# Mutating a nanobody against a Streptomyces protein

The target is a putative restriction endonuclease domain-containing protein from an unclassified Streptomyces.

Target sequence: MSVAMDHTGPWTVADVLALPEDRTVRHELLGESLVVSPAPRVRHQRASLRLATLLAAAAVEAKASVEVLEAVNVLIPSGLCVPDIVVVDVAPTDDDPVALDADVVHLAVEVVSPGNSAIDRKVKPLLYAEAAIPHFWRLELVF

Starting nanobody, numbered sequentially: QVQLVESGGGLVQPGRSLRLSCAASGYSIRMQYMAWYRQAPGKQRELVASIISKWHIDYADSVKGRFTISRDNGKNTVYLQMNSLKPEDTAVYYCNVGFPDYWGQGTQVTVSS

Predicted complex (target, then binder):
């Protein structure tokens, strides 16, 4: 049932990618620790979709060769993150990879509620900077 | 159509080196999970090395420090550099893509004095 609960030893990216699909959670590897997050709520998803739509429109207007994607795996030095939104180079996505290298990511976005954990506010900016992702946005939800 | 073709195997004396190559066609290896496995007669196939990124490379304990996995995206090829070969490294070596699962036909490596 829960492969994550039966795992022993340090988690690797390969271990996380081999986990059975579960649409009710997200799996991230931050260092050696598996982080399991529940599916986002409506306000989160509304904000995420609206911002992704604006970014996609801006990319078209700028004639940029980028793609805006939601919730894809991004490989980082310390593991694997799943940003709410990424803006990436188009060409690598044509191969339908299971995860993207950080070096094709121009922007990572996290959508954060006031009560959310320190991971999104404190840890992820450092991880994305370590991966040399040039831009990180944190969209803070109010109410 | 995906094909993985291994090459570089052979018969060598202990302590020598070989470099295995796995050329992929019909499939881009960039940002994919690639692995080398080996199978000795009468034994189960075992993971030797895997690579998904420059940061995420794994080795079996028995080969750490002797073997190096790498890839050349421009040639669409994965390599296994095998140094300080021992008789216990004798096996058929297979190239593998993990997602979805594709296998090469294998290349024989024999290390004997």

All structures and outcomes here are computed predictions, and none has been tested experimentally.

## M31N+Q32N

What's the binding verdict on M31N+Q32N?

Prediction: Indifferent, with no real change. In the binder's CDR1, Met31 lies against target Pro92, Pro97, Leu100 and Asp101, while the shorter Asn31 reaches only Asp101. Asn32 keeps Gln32's contact with target Pro97 and adds a hydrogen bond to the Val98 backbone. Binder Lys54 also gains a salt bridge to target Asp103. Polar gains may offset lost packing. The starting design remains the template, the best design so far, on which each variant is built.

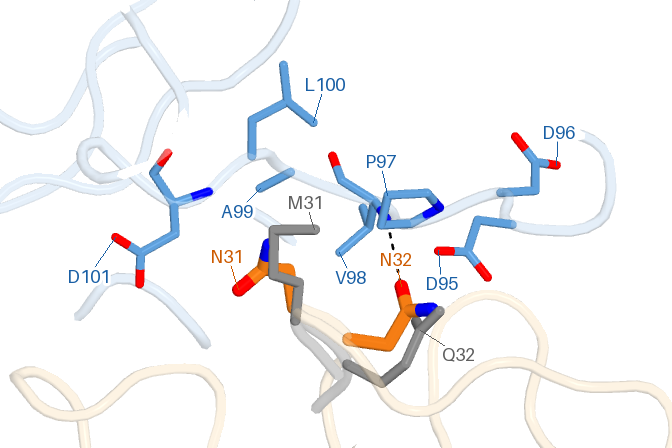
M31N+Q32N beside target Pro97, Val98, Leu100 and Asp101, with old side chains gray, new ones orange and target residues blue. Each close-up shows one of several predicted models, with close polar atoms joined by dashes; a bond that most other predictions lack is treated as absent in the text.

## R30Y+S53N

Would the R30Y+S53N variant bind more weakly than the template, or more strongly?

Prediction: More strongly, most likely. Binder Arg30 in CDR1 and Ser53 in CDR2 only graze the target. Tyr30 rests against target Pro92, Asp95 and Pro97, and aromatic rings generally pair well with proline. Asn53 meets target Leu75 and hydrogen-bonds to Asp101, while binder Lys54 pairs with target Asp103. Either mutation could be responsible, and both enter the template.

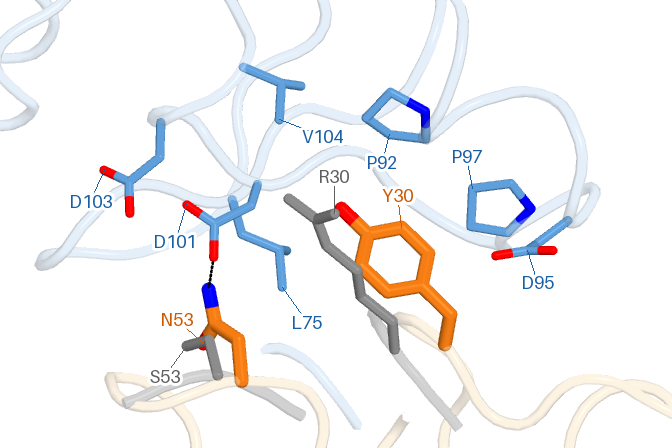
R30Y+S53N with target Leu75, Pro92, Asp95, Pro97 and Asp101.

## Y30R+F99L

Is Y30R+F99L a gain-of-affinity change?

Prediction: No, it sharply reduces affinity. The variant has no reliable modelled position on the target. It removes the ring of binder Tyr30 from target Pro92, Asp95 and Pro97, and that of Phe99, in CDR3, from the target helix bearing Leu17 and Ala18. Either loss could matter, and the template is unchanged.

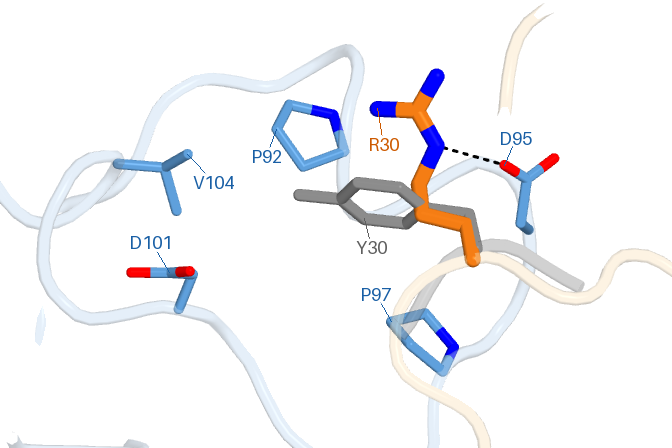
Y30R with target Pro92, Asp95 and Pro97.

## Y33L

Where does Y33L belong: stronger binder, weaker binder or no change?

Prediction: Stronger binder. At this CDR1 position, tyrosine and leucine both sit against target Ala14. A compact aliphatic side chain may fit better beside that small helical residue. The contacts do not explain the gain, however, since binder Ile52, Asn53 and Lys54 lose their links to target Val13, Asp101 and Asp103, respectively. Leu33 joins the template.

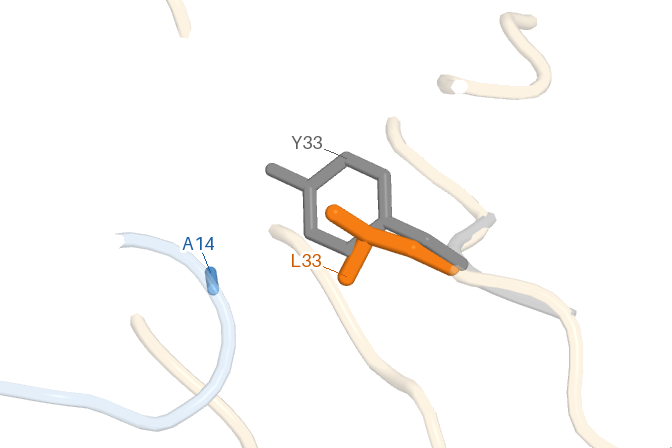
Y33L beside target Ala14.

## F99L

Would the F99L variant be a stronger or a weaker candidate for binding?

Prediction: Neither; it seems equivalent. In this template, binder Phe99 only brushes target Leu17 and Ala18, and Leu99 settles against Leu17. Either hydrophobic side chain appears adequate. That casts suspicion on Y30R in the earlier pair, although the template has since changed. Phe99 stays.

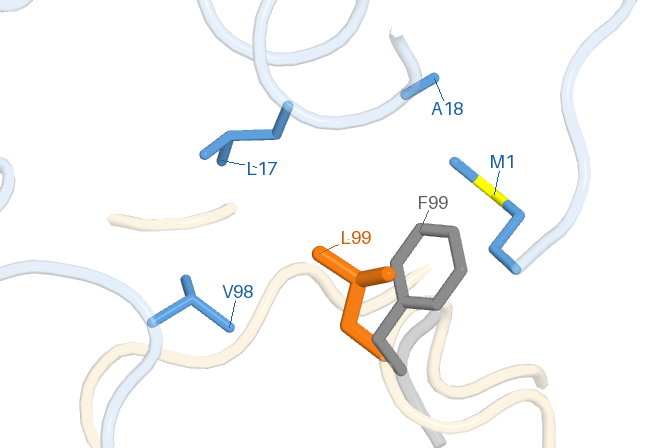
F99L near target Leu17 and Ala18.

## I52K

What would you expect if I52K were applied to the binder?

Prediction: Expect much weaker binding. Binder Ile52, in CDR2, makes a hydrophobic contact with target Leu75, and with lysine there the model finds no convincing complex. Placing a charge against this nonpolar surface probably costs hydration with little in return. The template keeps Ile52.

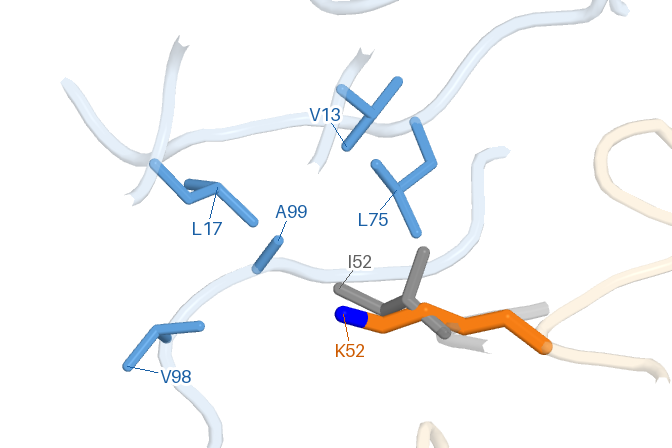
I52K with target Leu75 and nearby Val13, Leu17, Val98 and Ala99.

## M31N+Q32N

What's the verdict on M31N+Q32N now that the template carries Tyr30, Leu33 and Asn53?

Prediction: Favorable, with stronger binding. Binder Asn31 gives up methionine's packing against target Leu75, Ala99, Leu100 and Asp101. It keeps the backbone-to-backbone hydrogen bond with Val98 and adds bonds to Asp101 and the Ala99 backbone. Binder Asn32 retains Gln32's bond to the target Asp96 backbone, adds one to the Val98 backbone and touches Pro97. Binder Asn53 and Lys54 also regain target Asp101 and Asp103.

Short amides suit a loop with exposed backbone groups. The same pair was neutral earlier, so its value appears to depend on its neighbors. Both mutations enter the template.

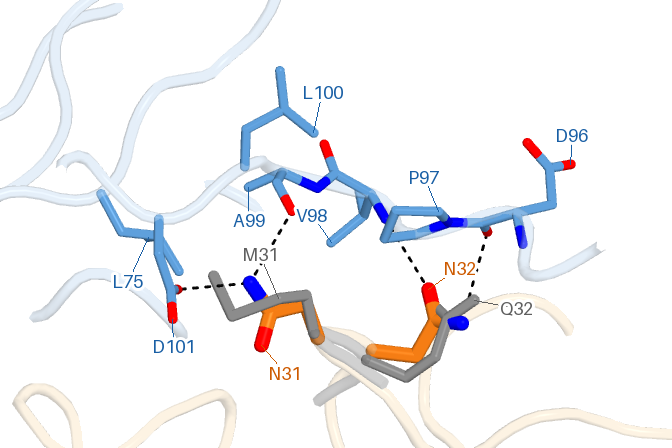
M31N+Q32N along the target loop from Asp96 to Asp101.

## L33I+I52A

Would the L33I+I52A variant bind more weakly than the template, or more strongly?

Prediction: Far more weakly, most likely. Binder Ile33 keeps target Ala14 and reaches Leu17, but Ala52 is too short to replace isoleucine against Leu75. Binder Asn31 and Asn32 also lose their bonds to the target's Val98 and Asp96 backbone, respectively. Lost hydrophobic support at position 52 would agree with I52K, though the branching of Ile33 may contribute. Neither mutation is kept.

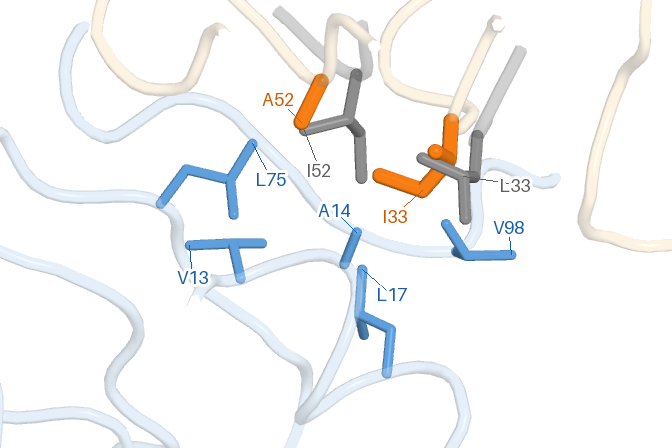
L33I+I52A with target Val13, Ala14, Leu17 and Leu75.

## Y30R+N53S

Does Y30R+N53S bring a gain in affinity?

Prediction: No, affinity falls steeply. Back in their starting forms, both binder residues make only glancing contact: Arg30 with target Asp95 and Pro97, and Ser53 with Leu75 and Asp101. Binder Asn31, Asn32 and Lys54 lose polar links too, suggesting that these interactions support one another. The template retains Tyr30 and Asn53.

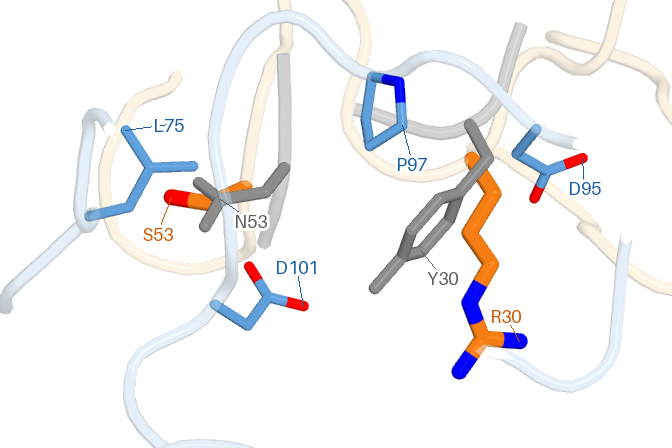
Y30R+N53S with target Leu75, Asp95, Pro97 and Asp101.

## H56V+F99W

Which bin fits H56V+F99W: stronger binder, weaker binder or no change?

Prediction: Much weaker binder, with no dependable docked arrangement. Binder His56, in CDR2, nestles against target Val13, Leu75 and Gly79 and hydrogen-bonds to the backbone of Ile76 and Gly79. Valine's side chain cannot form such bonds. Tryptophan at binder position 99 might also crowd target Leu17 and Ala18, so the cause remains open. The template stands.

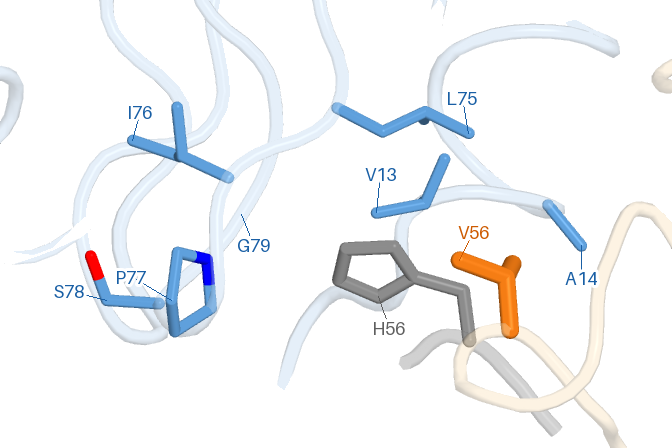
H56V with target Val13 and the loop from Leu75 to Gly79.

## N31M

Would the N31M variant be a stronger or a weaker candidate for binding?

Prediction: Considerably weaker, it seems. Binder Met31 leans on target Leu75 and Asp101, but Asn31's hydrogen bonds to Val98, Ala99 and Asp101 disappear. Neighboring Asn32 also loses its bonds to the target backbone. This lone mutation shows that Asn31 matters in the present template, probably by holding CDR1 in register with the target loop. Asn31 stays.

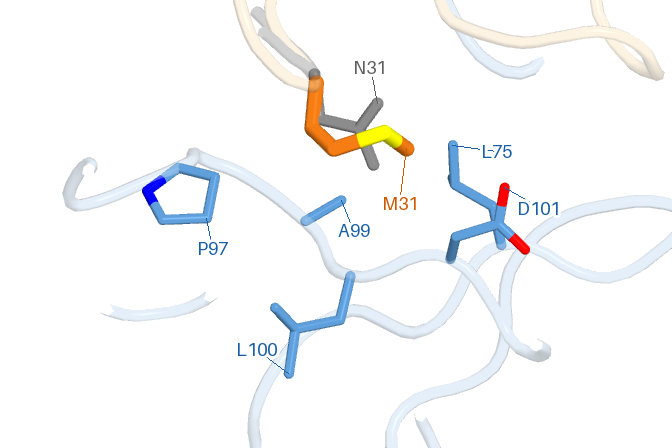
N31M with target Leu75, Ala99 and Asp101.

## N31Y

What would you expect if N31Y were applied to the binder?

Prediction: Expect much weaker binding, in all likelihood. Binder Tyr31 contacts target Pro97 and Asp101 but reproduces none of asparagine's hydrogen bonds. Binder Tyr30 loses target Asp95 and Pro97, and Asn32 loses the Asp96 backbone. As with methionine, extra bulk seems a poor substitute for a well-placed amide. The template is unchanged.

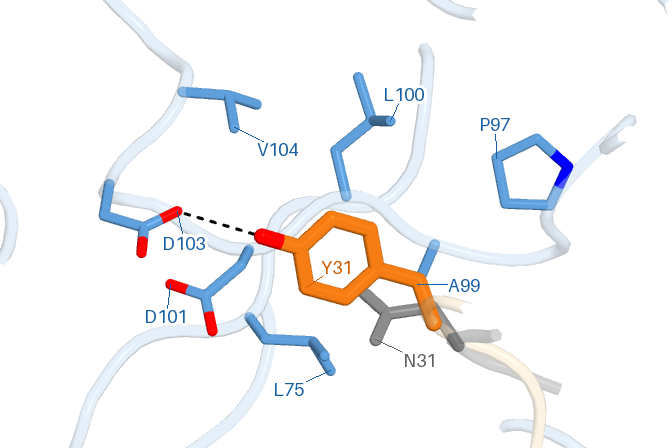
N31Y with target Pro97, Ala99 and Asp101.

## S28H+N53R

What's the binding verdict on S28H+N53R?

Prediction: Strongly unfavorable, with much weaker binding and no trustworthy placement on the target. In the template, Ser28 of CDR1 hydrogen-bonds to target Asp95, while Asn53 touches Leu75 and bonds to Asp101. Histidine and arginine can both partner with aspartate, but either may be too large here. Neither is carried forward.

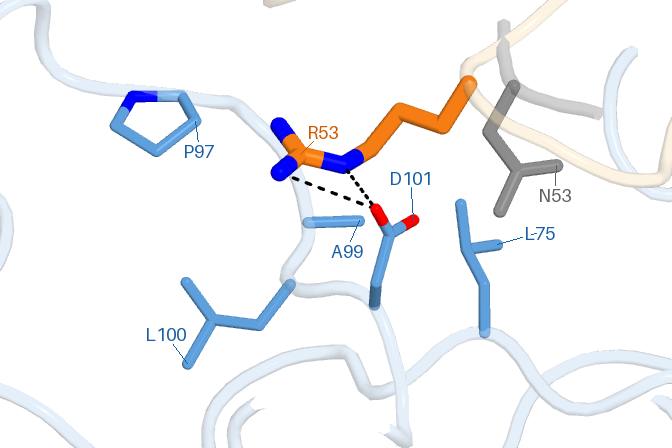
N53R with target Leu75 and Asp101.

## S28R+K54N

Would the S28R+K54N variant bind more weakly than the template, or more strongly?

Prediction: More weakly, most likely. Binder Arg28 turns serine's hydrogen bond with target Asp95 into a salt bridge. In CDR2, Asn54 forfeits lysine's salt bridge to target Asp103 and finds no lasting partner. Binder Asn32 also loses its bond to the target Asp96 backbone. The new charge pair apparently cannot cover these losses, though neither mutation can be blamed alone. The template stays.

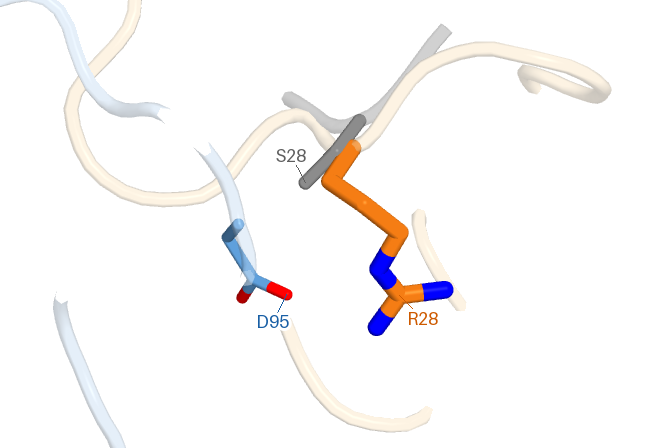
S28R beside target Asp95.

## S50D+N53S

Is S50D+N53S a gain-of-affinity change?

Prediction: No, it greatly reduces affinity. At CDR2 position 50, aspartate is as marginal a partner for target Ala14 as serine was. Binder Ser53 loses asparagine's contact with target Leu75 and its bond to Asp101, and a new hydrogen bond from binder Asp58 to target Thr12 does not compensate. N53S also appeared in an earlier steep decline, but an unpaired charge on Asp50 could hurt as well. Neither mutation is kept.

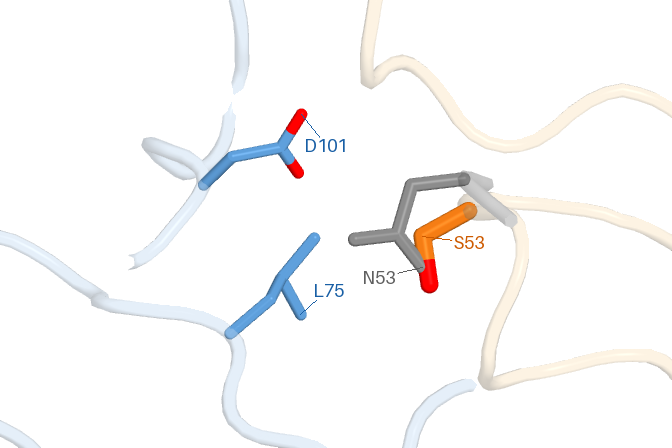
N53S with target Leu75 and Asp101.

## The final design

The best design carries R30Y+M31N+Q32N+Y33L+S53N. It is predicted to bind far better than the starting nanobody, and its modelled interface is confident.

Final sequence: QVQLVESGGGLVQPGRSLRLSCAASGYSIYNNLMAWYRQAPGKQRELVASIINKWHIDYADSVKGRFTISRDNGKNTVYLQMNSLKPEDTAVYYCNVGFPDYWGQGTQVTVSS

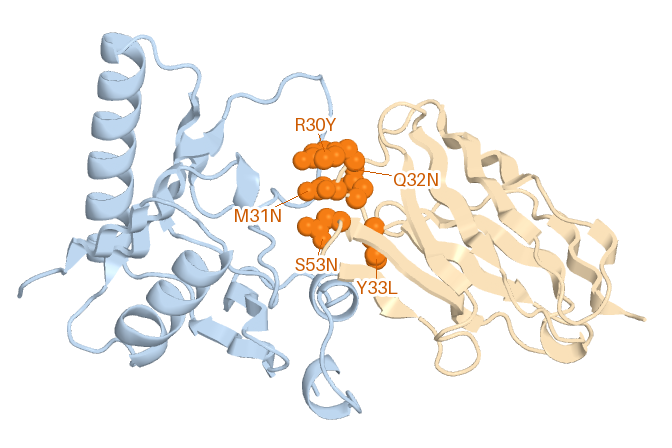
The final complex, with the target pale blue, the binder pale orange and side chains that differ from the start as orange spheres.

## What this target wants from a binder

Along the target's Asp95 to Asp103 stretch, the predictions favor short polar side chains that bond to backbone and acidic groups. Binder Asn31 has the clearest support, alongside Asn32 and Asn53, with Tyr30 providing a ring against target Pro97. Binder Ser28 and Lys54 meet target Asp95 and Asp103, although neither was varied alone.

Around target Leu75, the predictions favor a substantial hydrophobic residue at binder position 52. Binder Trp55, never mutated, covers target Leu75, Ile76, Pro77 and Ala102, while His56 combines packing with backbone hydrogen bonds. Against the target helix, leucine is preferred to tyrosine at binder position 33, and phenylalanine or leucine serves at 99.

The predictions argue against methionine or tyrosine at position 31 of the final design and against lysine at 52. Less certainly, because they come from paired mutations, they discourage shrinking Ile52, replacing Asn53 or His56, and putting arginine at 28 or 30 simply because the target is acidic nearby.